# Tuning an antibody against a Pseudoalteromonas orphan protein

The target is an orphan protein from Pseudoalteromonas, possibly a single domain of it: MNQAVLFNDDVSFDAQLQQLTFSAMANGQLIQCVIELTNFKLANKNEALVYFQLYKFDYEELAEQLIEDEEYDDNGLIVITQEF

The starting antibody Fv, numbered sequentially along each chain, is: VH: DVQLQESGPSLVKPSQTLSLTCSVTGDSIESDVWSWIRKFPGNRLEYMGYVFGEDYTGYNPSLKSRISITRDTSKNQYYLDLNSVTTEDTATYYCANFARDYWGQGTLVTVSA VL: DIVLTQSPATLSVTPGNSVSLSCRASQSIGNNLHWYQQKSHESPRLLIKYASRLESGIPSRFSGSGSGTDFTLSINSVETEDFGMYFCQQRQSLIFTFGGGTKLEIK

Predicted starting complex, target first:
């Protein structure tokens, strides 16, 4: 039941949607993780990367838990709405 | 494990530039956020700013015209320059990484004629 | 600028008694409020992150509560090693700020 979840260093930011996307490998498959920000407004890519770097371990911990619990959405994505 | 160490002068004259170095061992500074904080004699803490990536910085607005934070990845060091100091800049200066909760030991800088 | 106001400035307590320290933010910061302890001649030490999440290795007599603008650090049955400065910190903006501190001292 324990599967290694390995996170890639590939975060990207969509300023219009206020979403950060990063990926993981689990069970030999690439899994996309999306952070949806509703209360924050990150002004640009650099701010988003600073934000992600500051909370990277917290987001990876959440993503790993969701993957282990198989909480994929209908499109196979791991969606994180927790804001720090 | 990662260690941070502040270095620089302990005494600086008014109107000069205060320059400090943070030496980082145990990890690369290339992809993380690296900060400077100071503690005034009355125990008030002030977040001064950060450097991230090649040249991206964020500064406390109260210091914006006087502060510069830079880095040299080949030396695994990052730096604080604070221009035009006064006696009110006397403080203990810390370098820190807040994502990992690492702090240097702090270095006291006194600004005095 | 997000301003954090800590109260009281000084809190005198007899060991064995319990205390609460207050931190108030000038605008909502959700749960993005963190607590530090700093003893004389030491660097700050993180106690609690995200208002209520106790850091590994911190005694369970420490706890945090609150959200939005009003936050509390509680110490049940204060021990002699707990005396020192306590700071709240917000990380809601990318320029962090600290409260003015509360000094916890022996009564």
């Amino acid at each position: 039941m324990n599967q290694a979840v390995l996170f890639n260093d590939d975060v990207s930011f969509d300023a219009q949607l206020q979403q950060l996307t990063f990926s993981a490998m689990a069970n030999g498959q690439l899994i996309q993780c999306v952070i949806e920000l509703t209360n924050f407004k990150l002004a640009n890519k650099n701010e988003a990367l600073v934000y992600f770097q500051l909370y990277k371990f917290d987001y990876e911990e959440l993503a790993e838990q969701l993957i282990e619990d198989e909480e994929y959405d209908d499109n196979g994505l791991i969606v994180i709405t927790q804001e720090f | 494990d990662v260690q941070l160490q502040e270095s620089g002068p302990s005494l600086v004259k008014p109107s000069q530039t205060l320059s400090l170095t943070c030496s980082v061992t145990g990890d690369s500074i290339e992809s993380d956020v690296w900060s400077w904080i100071r503690k005034f004699p009355g125990n008030r803490l002030e977040y001064m700013g950060y450097v991230f990536g090649e040249d991206y910085t964020g500064y406390n607005p109260s210091l914006k015209s006087r502060i510069s934070i830079t880095r040299d990845t080949s030396k695994n060091q990052y730096y604080l320059d604070l221009n035009s100091v006064t006696t009110e800049d006397t403080a203990t200066y810390y370098c820190a990484n807040f994502a990992r909760d690492y702090w240097g030991q702090g270095t006291l800088v006194t600004v005095s004629a | 600028d997000i301003v954090l106001t800590q109260s009281p400035a000084t809190l005198s307590v007899t060991p064995g008694n319990s205390v609460s320290l207050s931190c108030r933010a000038s605008q909502s910061i959700g749960n993005n409020l963190h607590w530090y302890q700093q003893k004389s001649h030491e660097s700050p030490r993180l106690l609690i992150k995200y208002a209520s999440r106790l850091e590994s290795g911190i005694p369970s007599r420490f706890s945090g509560s609150g959200s939005g603008t009003d936050f509390t650090l509680s110490i049940n049955s204060v021990e002699t090693e707990d005396f020192g400065m306590y700071f709240c910190q917000q990380r809601q903006s990318l320029i962090f700020t600290f409260g003015g501190g509360t000094k916890l001292e022996i009564k």

Every structure and binding outcome here comes from computational prediction, and none has been measured.

## 1. VH Y50I/A99I

Problem: Is VH Y50I/A99I predicted to match, exceed or fall short of the starting design, our first reference?

Solution: It falls far short. In the reference, VH Tyr50 in CDR-H2 rests against target Val50, and VH Ala99 in CDR-H3 against target Leu54. The mutant cannot be placed reliably on the target. Isoleucine keeps both positions hydrophobic but changes their shape, removing a flat ring at one and adding bulk at the other. Either could be responsible.

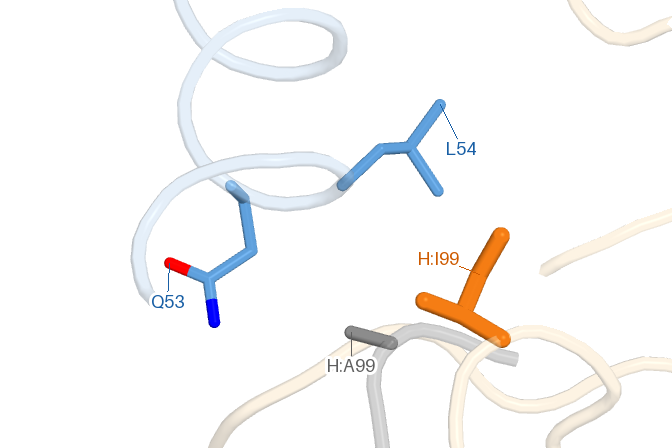
VH A99I near target Gln53 and Leu54, with the old side chain gray, the new one orange and target residues blue. The close-ups each come from a single predicted structure, whose polar contacts are dashed; the text counts only contacts that most of the models share.

## 2. VH R100I with VL R91H

Problem: With VH R100I and VL R91H, would the modelled binder hold on more firmly?

Solution: No, much less firmly. VH Arg100 in CDR-H3 lies against target Phe57, while VL Arg91 in CDR-L3 hydrogen-bonds to target Tyr55 through its own backbone. No dependable complex emerges for the mutant. Arginine's long, flat-tipped side chain can suit an aromatic neighbor, and both replacements are shorter, but their effects cannot be separated.

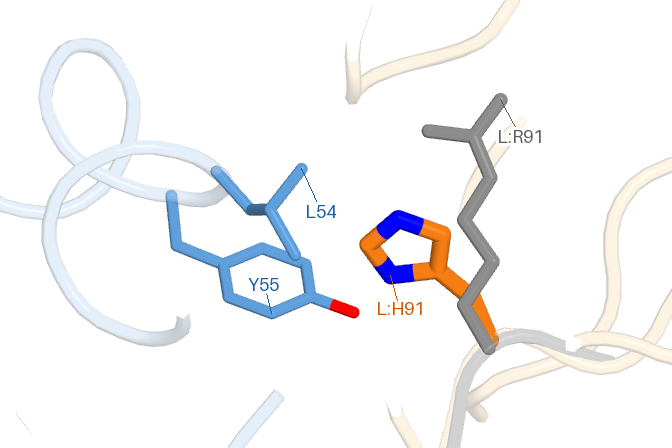
VL R91H overlaid on the reference pose, beside target Leu54 and Tyr55.

## 3. VH A99F with VL L94V

Problem: Any predicted binding benefit from VH A99F with VL L94V?

Solution: None, the pair is a major liability. VH Ala99 touches target Leu54, and VL Leu94 in CDR-L3 nestles among target Glu47, Val50 and Tyr51. The mutant's position on the target is uncertain. Phenylalanine may crowd the first site, or valine may fail to reach across the second.

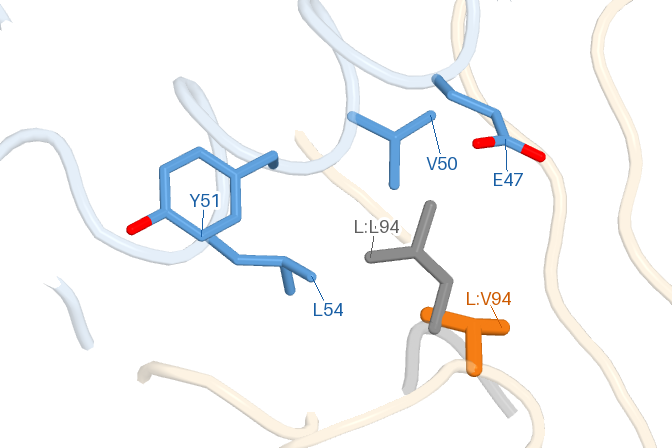
VL L94V overlaid on the reference pose, with target Glu47, Val50, Tyr51 and Leu54.

## 4. VH Y56S

Problem: Quick check on VH Y56S: predicted gain, loss or wash?

Solution: A large loss. VH Tyr56 in CDR-H2 covers Asn46 and Val50 on the target's helical surface, and with serine there the model finds no convincing fit. Serine keeps a hydroxyl but gives up the ring, which suggests that the broad packing surface is what matters.

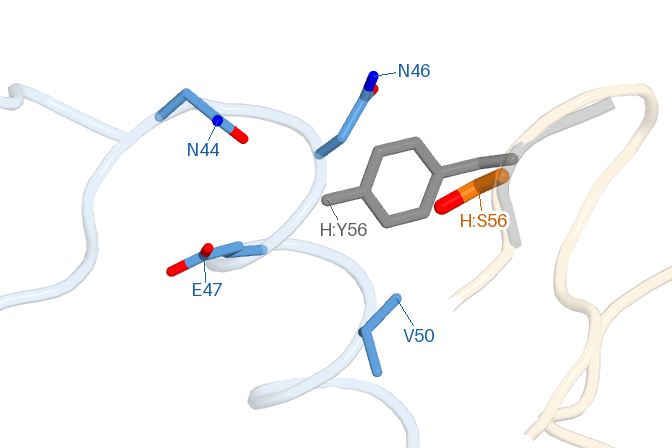
VH Y56S near target Asn44, Asn46, Glu47 and Val50.

## 5. VH F52D

Problem: Would VH F52D disrupt binding in the model?

Solution: Yes, severely. VH Phe52 in CDR-H2 sits against target Leu49, Val50 and Gln53, whereas the mutant has no trustworthy binding geometry. Aspartate is small, charged and costly to strip of water, so it is probably a poor substitute for a ring on this largely nonpolar patch.

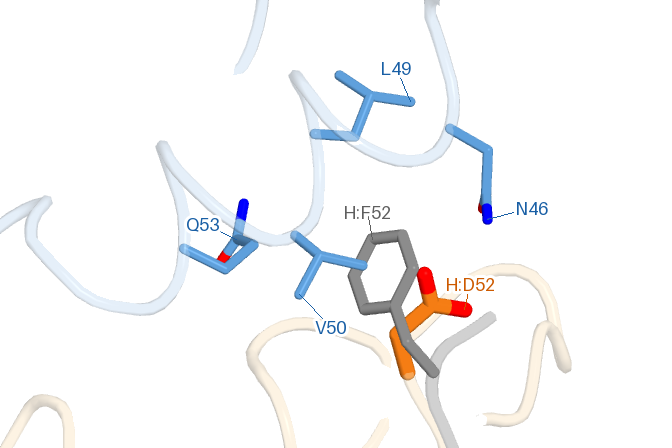
VH F52D beside target Asn46, Leu49, Val50 and Gln53.

## 6. VH V33F/R100I

Problem: Determine whether VH V33F/R100I retains, exceeds or falls short of the reference's predicted binding.

Solution: It falls well short. VH Val33 in CDR-H1 fits against target Val50, Gln53 and Leu54, and VH Arg100 meets target Phe57. The mutant does not settle into a credible complex. A phenyl ring may be too large for valine's spot, but R100I is also present in mutant 2 and could account for the drop.

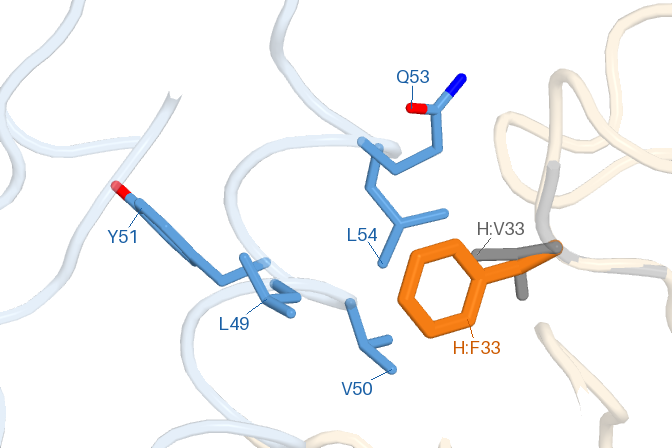
VH V33F overlaid on the reference pose, among target Leu49, Val50, Tyr51, Gln53 and Leu54.

## 7. VH Y56S with VL L94Y

Problem: Would VH Y56S with VL L94Y give a firmer predicted grip?

Solution: No, a far weaker one. The mutations remove the VH ring that covers target Asn46 and Val50, and put a ring where VL Leu94 meets target Glu47, Val50 and Tyr51. The resulting arrangement is unreliable. Y56S is already very damaging alone, so we learn only that L94Y does not rescue it.

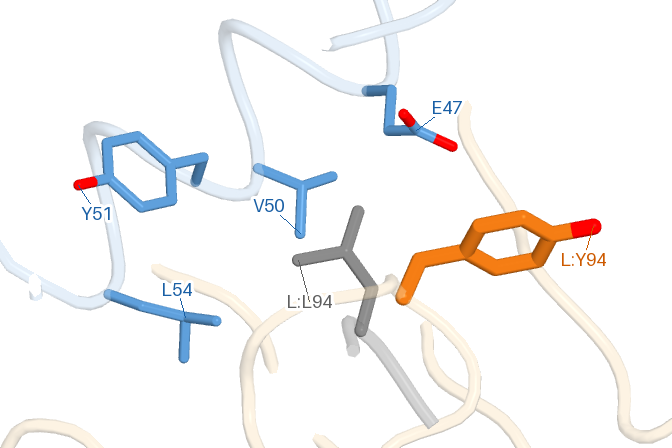
VL L94Y near target Glu47, Val50, Tyr51 and Leu54.

## 8. VH G58A with VL Q92K

Problem: Does VH G58A with VL Q92K bring any computed binding benefit?

Solution: Yes, a predicted benefit, and this mutant becomes the reference. VH position 58 in CDR-H2 has no persistent target contact as either glycine or alanine. VL position 92 in CDR-L3 only grazes target Phe40 and Phe84, before and after. Meanwhile, VL Lys49 loses its salt bridge to target Asp58, and VL Leu94 loses touch with target Tyr51.

These contacts do not explain the gain. Alanine might steady its loop, or lysine might complement the acidic target, but neither is tested alone.

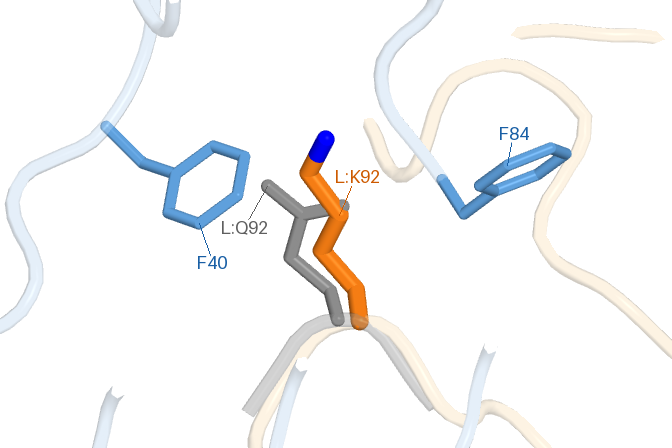
VL Q92K beside target Phe40 and Phe84.

## 9. VH Y50F with VL L94A

Problem: VH Y50F with VL L94A: does the prediction show a gain, a loss or a wash?

Solution: A heavy loss. VH Phe50 still rests on target Val50, as the tyrosine does. VL Ala94, however, gives up leucine's contact with target Glu47 and makes no lasting replacement, while VH Val33 slips off target Gln53. The shortened VL side chain is the more visible suspect, though the missing VH hydroxyl could matter too.

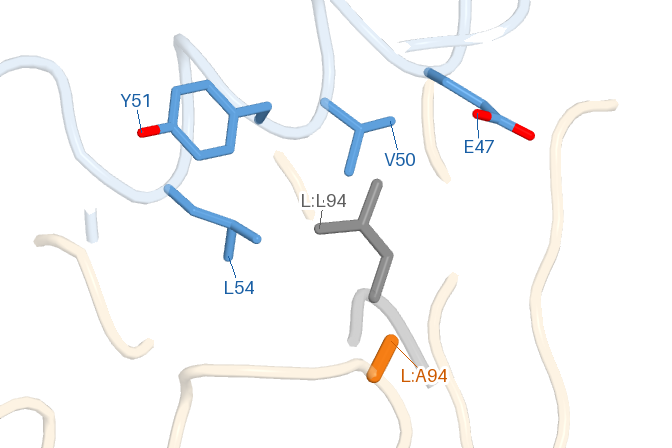
VL L94A with target Glu47, Val50, Tyr51 and Leu54.

## 10. VH A99L

Problem: Is VH A99L expected to disrupt binding?

Solution: Yes, badly. The methyl group of VH Ala99 meets target Leu54, and substituting leucine leaves no well-defined complex. This time the position is tested alone. Together with the isoleucine and phenylalanine mutants, it suggests a tight space with little room for extra hydrophobic bulk.

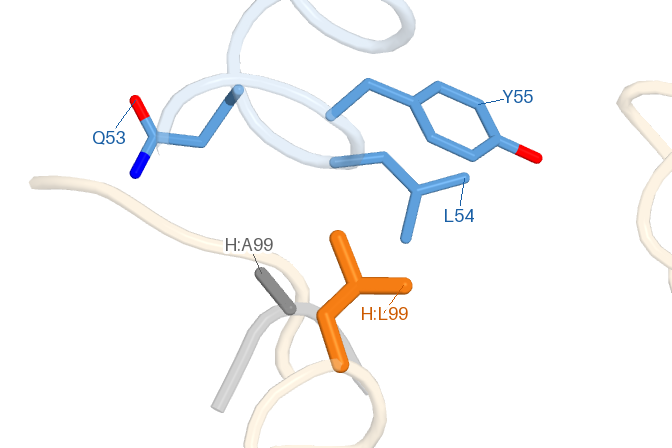
VH A99L overlaid on the reference pose, near target Gln53, Leu54 and Tyr55.

## 11. VH E54D

Problem: Does VH E54D retain, exceed or fall short of the reference's modelled binding?

Solution: It exceeds it, and the mutant becomes the reference. VH position 54 in CDR-H2 makes no sustained target contact with either side chain, and nearby VH Phe52 stops touching target Gln53. The contacts offer no reason for the improvement. Aspartate keeps the charge while dropping one methylene, so an indirect effect on loop shape is possible.

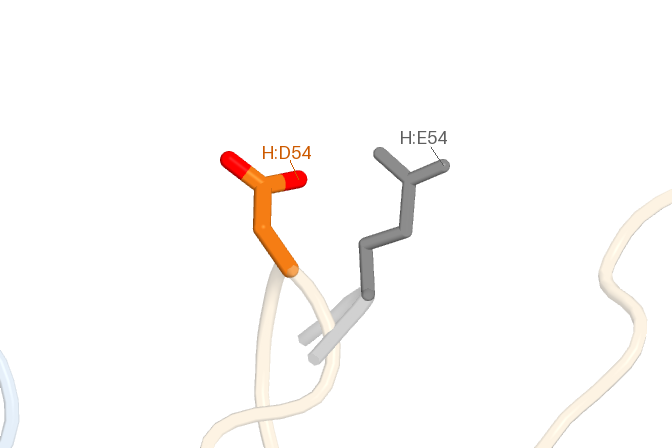
VH E54D, with no target residue close enough to be drawn.

## 12. VH F52L

Problem: Given VH F52L, would the binder be expected to hold the target more tightly?

Solution: No, far less tightly. VH Leu52 still touches target Leu49 and Val50, just as phenylalanine does. But VH Asp32 in CDR-H1 loses both its hydrogen bond and its packing with target Gln53, and VH Val33 loses that residue too. Since aspartate and leucine both fare poorly here, greasiness alone seems insufficient. The ring's size and shape may help keep its neighbors seated.

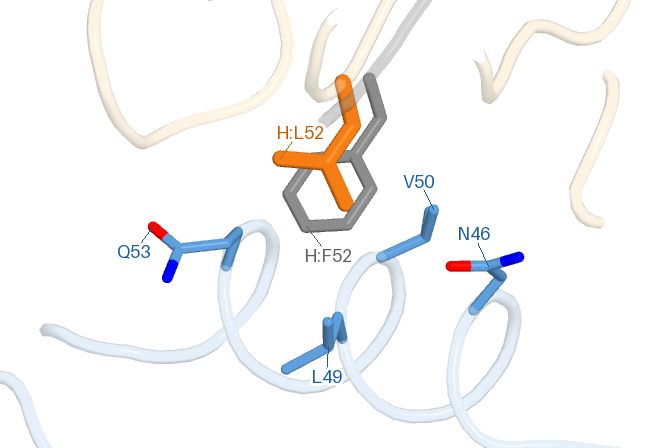
VH F52L beside target Asn46, Leu49, Val50 and Gln53.

## 13. VL N32W

Problem: Any binding benefit predicted for VL N32W?

Solution: Yes, a predicted benefit, making this mutant the reference. In the outgoing reference, VL Asn32 in CDR-L1 hydrogen-bonds to target Tyr55 and touches Phe84. Tryptophan trades that bond for packing against target Phe40, Tyr51, Tyr55, Gln82 and Phe84. Its broad indole plausibly suits this aromatic cluster, where helix and loops meet.

The neighbors adjust as well. VL Asn31 gains a hydrogen bond to the backbone of target Phe84, and framework residue VL Lys49 regains its salt bridge to target Asp58. VL Arg91 now hydrogen-bonds to target Tyr55 through its side chain instead of its backbone.

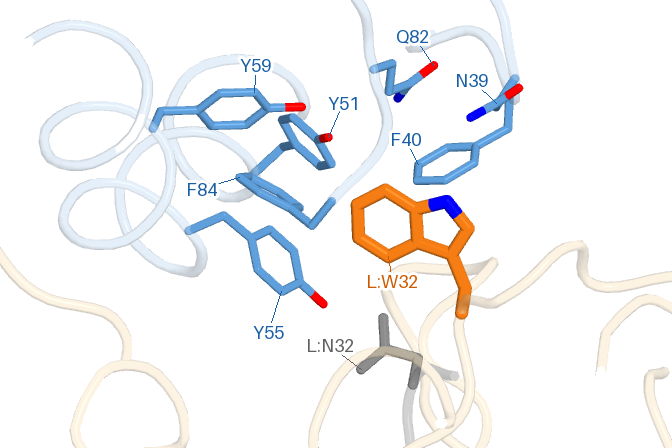
VL N32W among target Phe40, Tyr51, Tyr55, Gln82 and Phe84.

## 14. VH R100L with VL W32I

Problem: Quick check on VH R100L with VL W32I: computed gain, loss or wash?

Solution: A steep loss. VH Leu100 fails to keep arginine's contact with target Phe57, and VL Ile32 retains only target Phe84 from tryptophan's cluster. The heavy chain's footing shifts too: VH Asp32 stops packing against target Gln53, and VH Val33 and Ala99 leave target Leu54. New contacts, from VH Tyr56 to target Glu47 and from VH Phe98 to target Val50 and Leu54, evidently do not compensate. Either mutation could drive the decline.

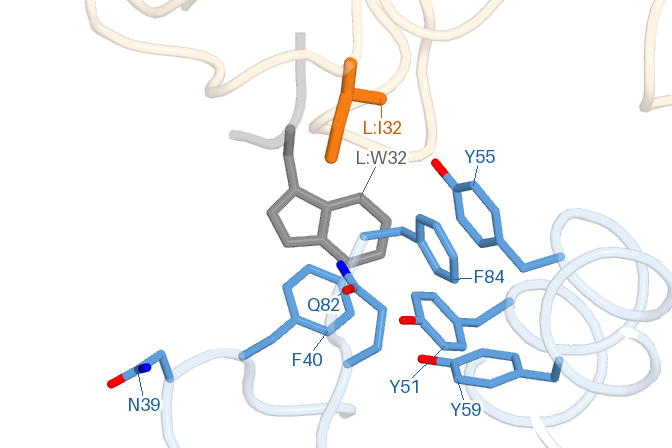
VL W32I near target Phe40, Tyr51, Tyr55, Gln82 and Phe84.

## 15. VL W32L

Problem: Would VL W32L disrupt predicted binding?

Solution: Yes, greatly. Like isoleucine, VL Leu32 reaches only target Phe84. VL Asn31 loses its bond to that residue's backbone, and VL Arg91 reverts to a backbone hydrogen bond with target Tyr55, giving up its side-chain bond and packing there. A smaller aliphatic group apparently cannot span the cluster as the indole does.

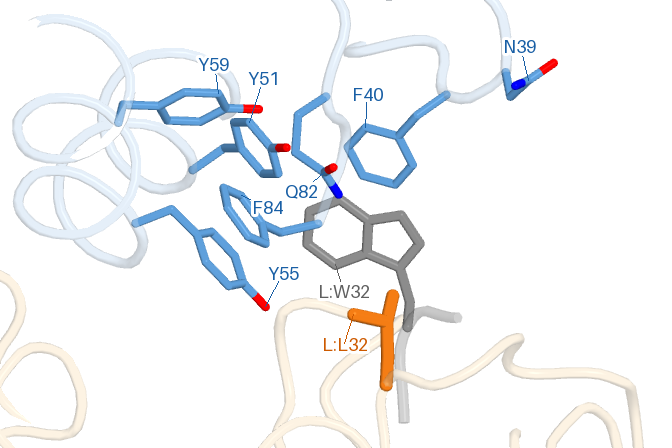
VL W32L near target Phe40, Tyr51, Tyr55, Gln82 and Phe84.

## What this target wants

The best design is mutant 13, which carries VH E54D/G58A and VL N32W/Q92K. Its predicted binding is far better than the starting design's, and its interface is modelled with confidence.

Its sequence is: VH: DVQLQESGPSLVKPSQTLSLTCSVTGDSIESDVWSWIRKFPGNRLEYMGYVFGDDYTAYNPSLKSRISITRDTSKNQYYLDLNSVTTEDTATYYCANFARDYWGQGTLVTVSA VL: DIVLTQSPATLSVTPGNSVSLSCRASQSIGNWLHWYQQKSHESPRLLIKYASRLESGIPSRFSGSGSGTDFTLSINSVETEDFGMYFCQQRKSLIFTFGGGTKLEIK

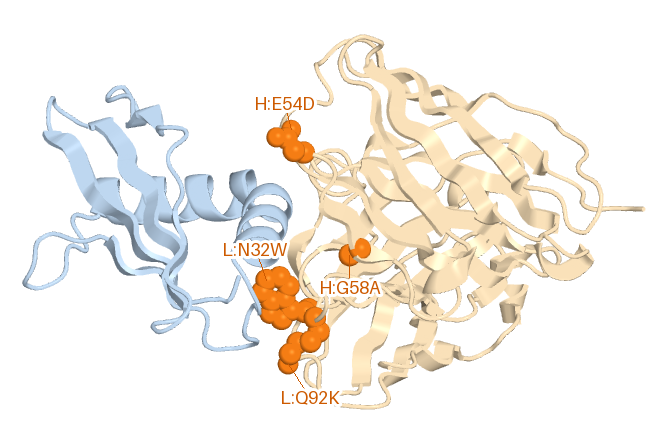
The final complex, with the target pale blue, the binder pale orange and the side chains that differ from the start shown as orange spheres.

The predictions favor aromatic rings at VH Phe52 and Tyr56, covering the target's helical patch of Asn46, Leu49, Val50 and Gln53. They also favor a small VH Ala99 against target Leu54, and a broad VL Trp32 across target Phe40, Tyr51, Tyr55, Gln82 and Phe84. Single mutations support each of these choices.

VH Val33, Tyr50 and Arg100 and VL Arg91 and Leu94 look worth keeping, although they are only ever changed in pairs. VH Asp54, VH Ala58 and VL Lys92 accompany predicted gains for unclear reasons, with the lysine resting against target Phe40 in the final model.

Other contacts go untested but suggest what chemistry fits. VL Lys49 and Arg53 offer positive charge to target Asp58, with Arg53 also reaching target Glu61. VL Tyr50 hydrogen-bonds to target Asp58, VH Asp32 does the same with target Gln53, and VL Phe96 packs against target Leu54.

The predictions argue against adding bulk at VH 99, or trading the rings at VH 52, VH 56 and VL 32 for smaller side chains. At VH 52 and VL 32, even a hydrophobic replacement falls far short, so shape appears to matter as well as greasiness.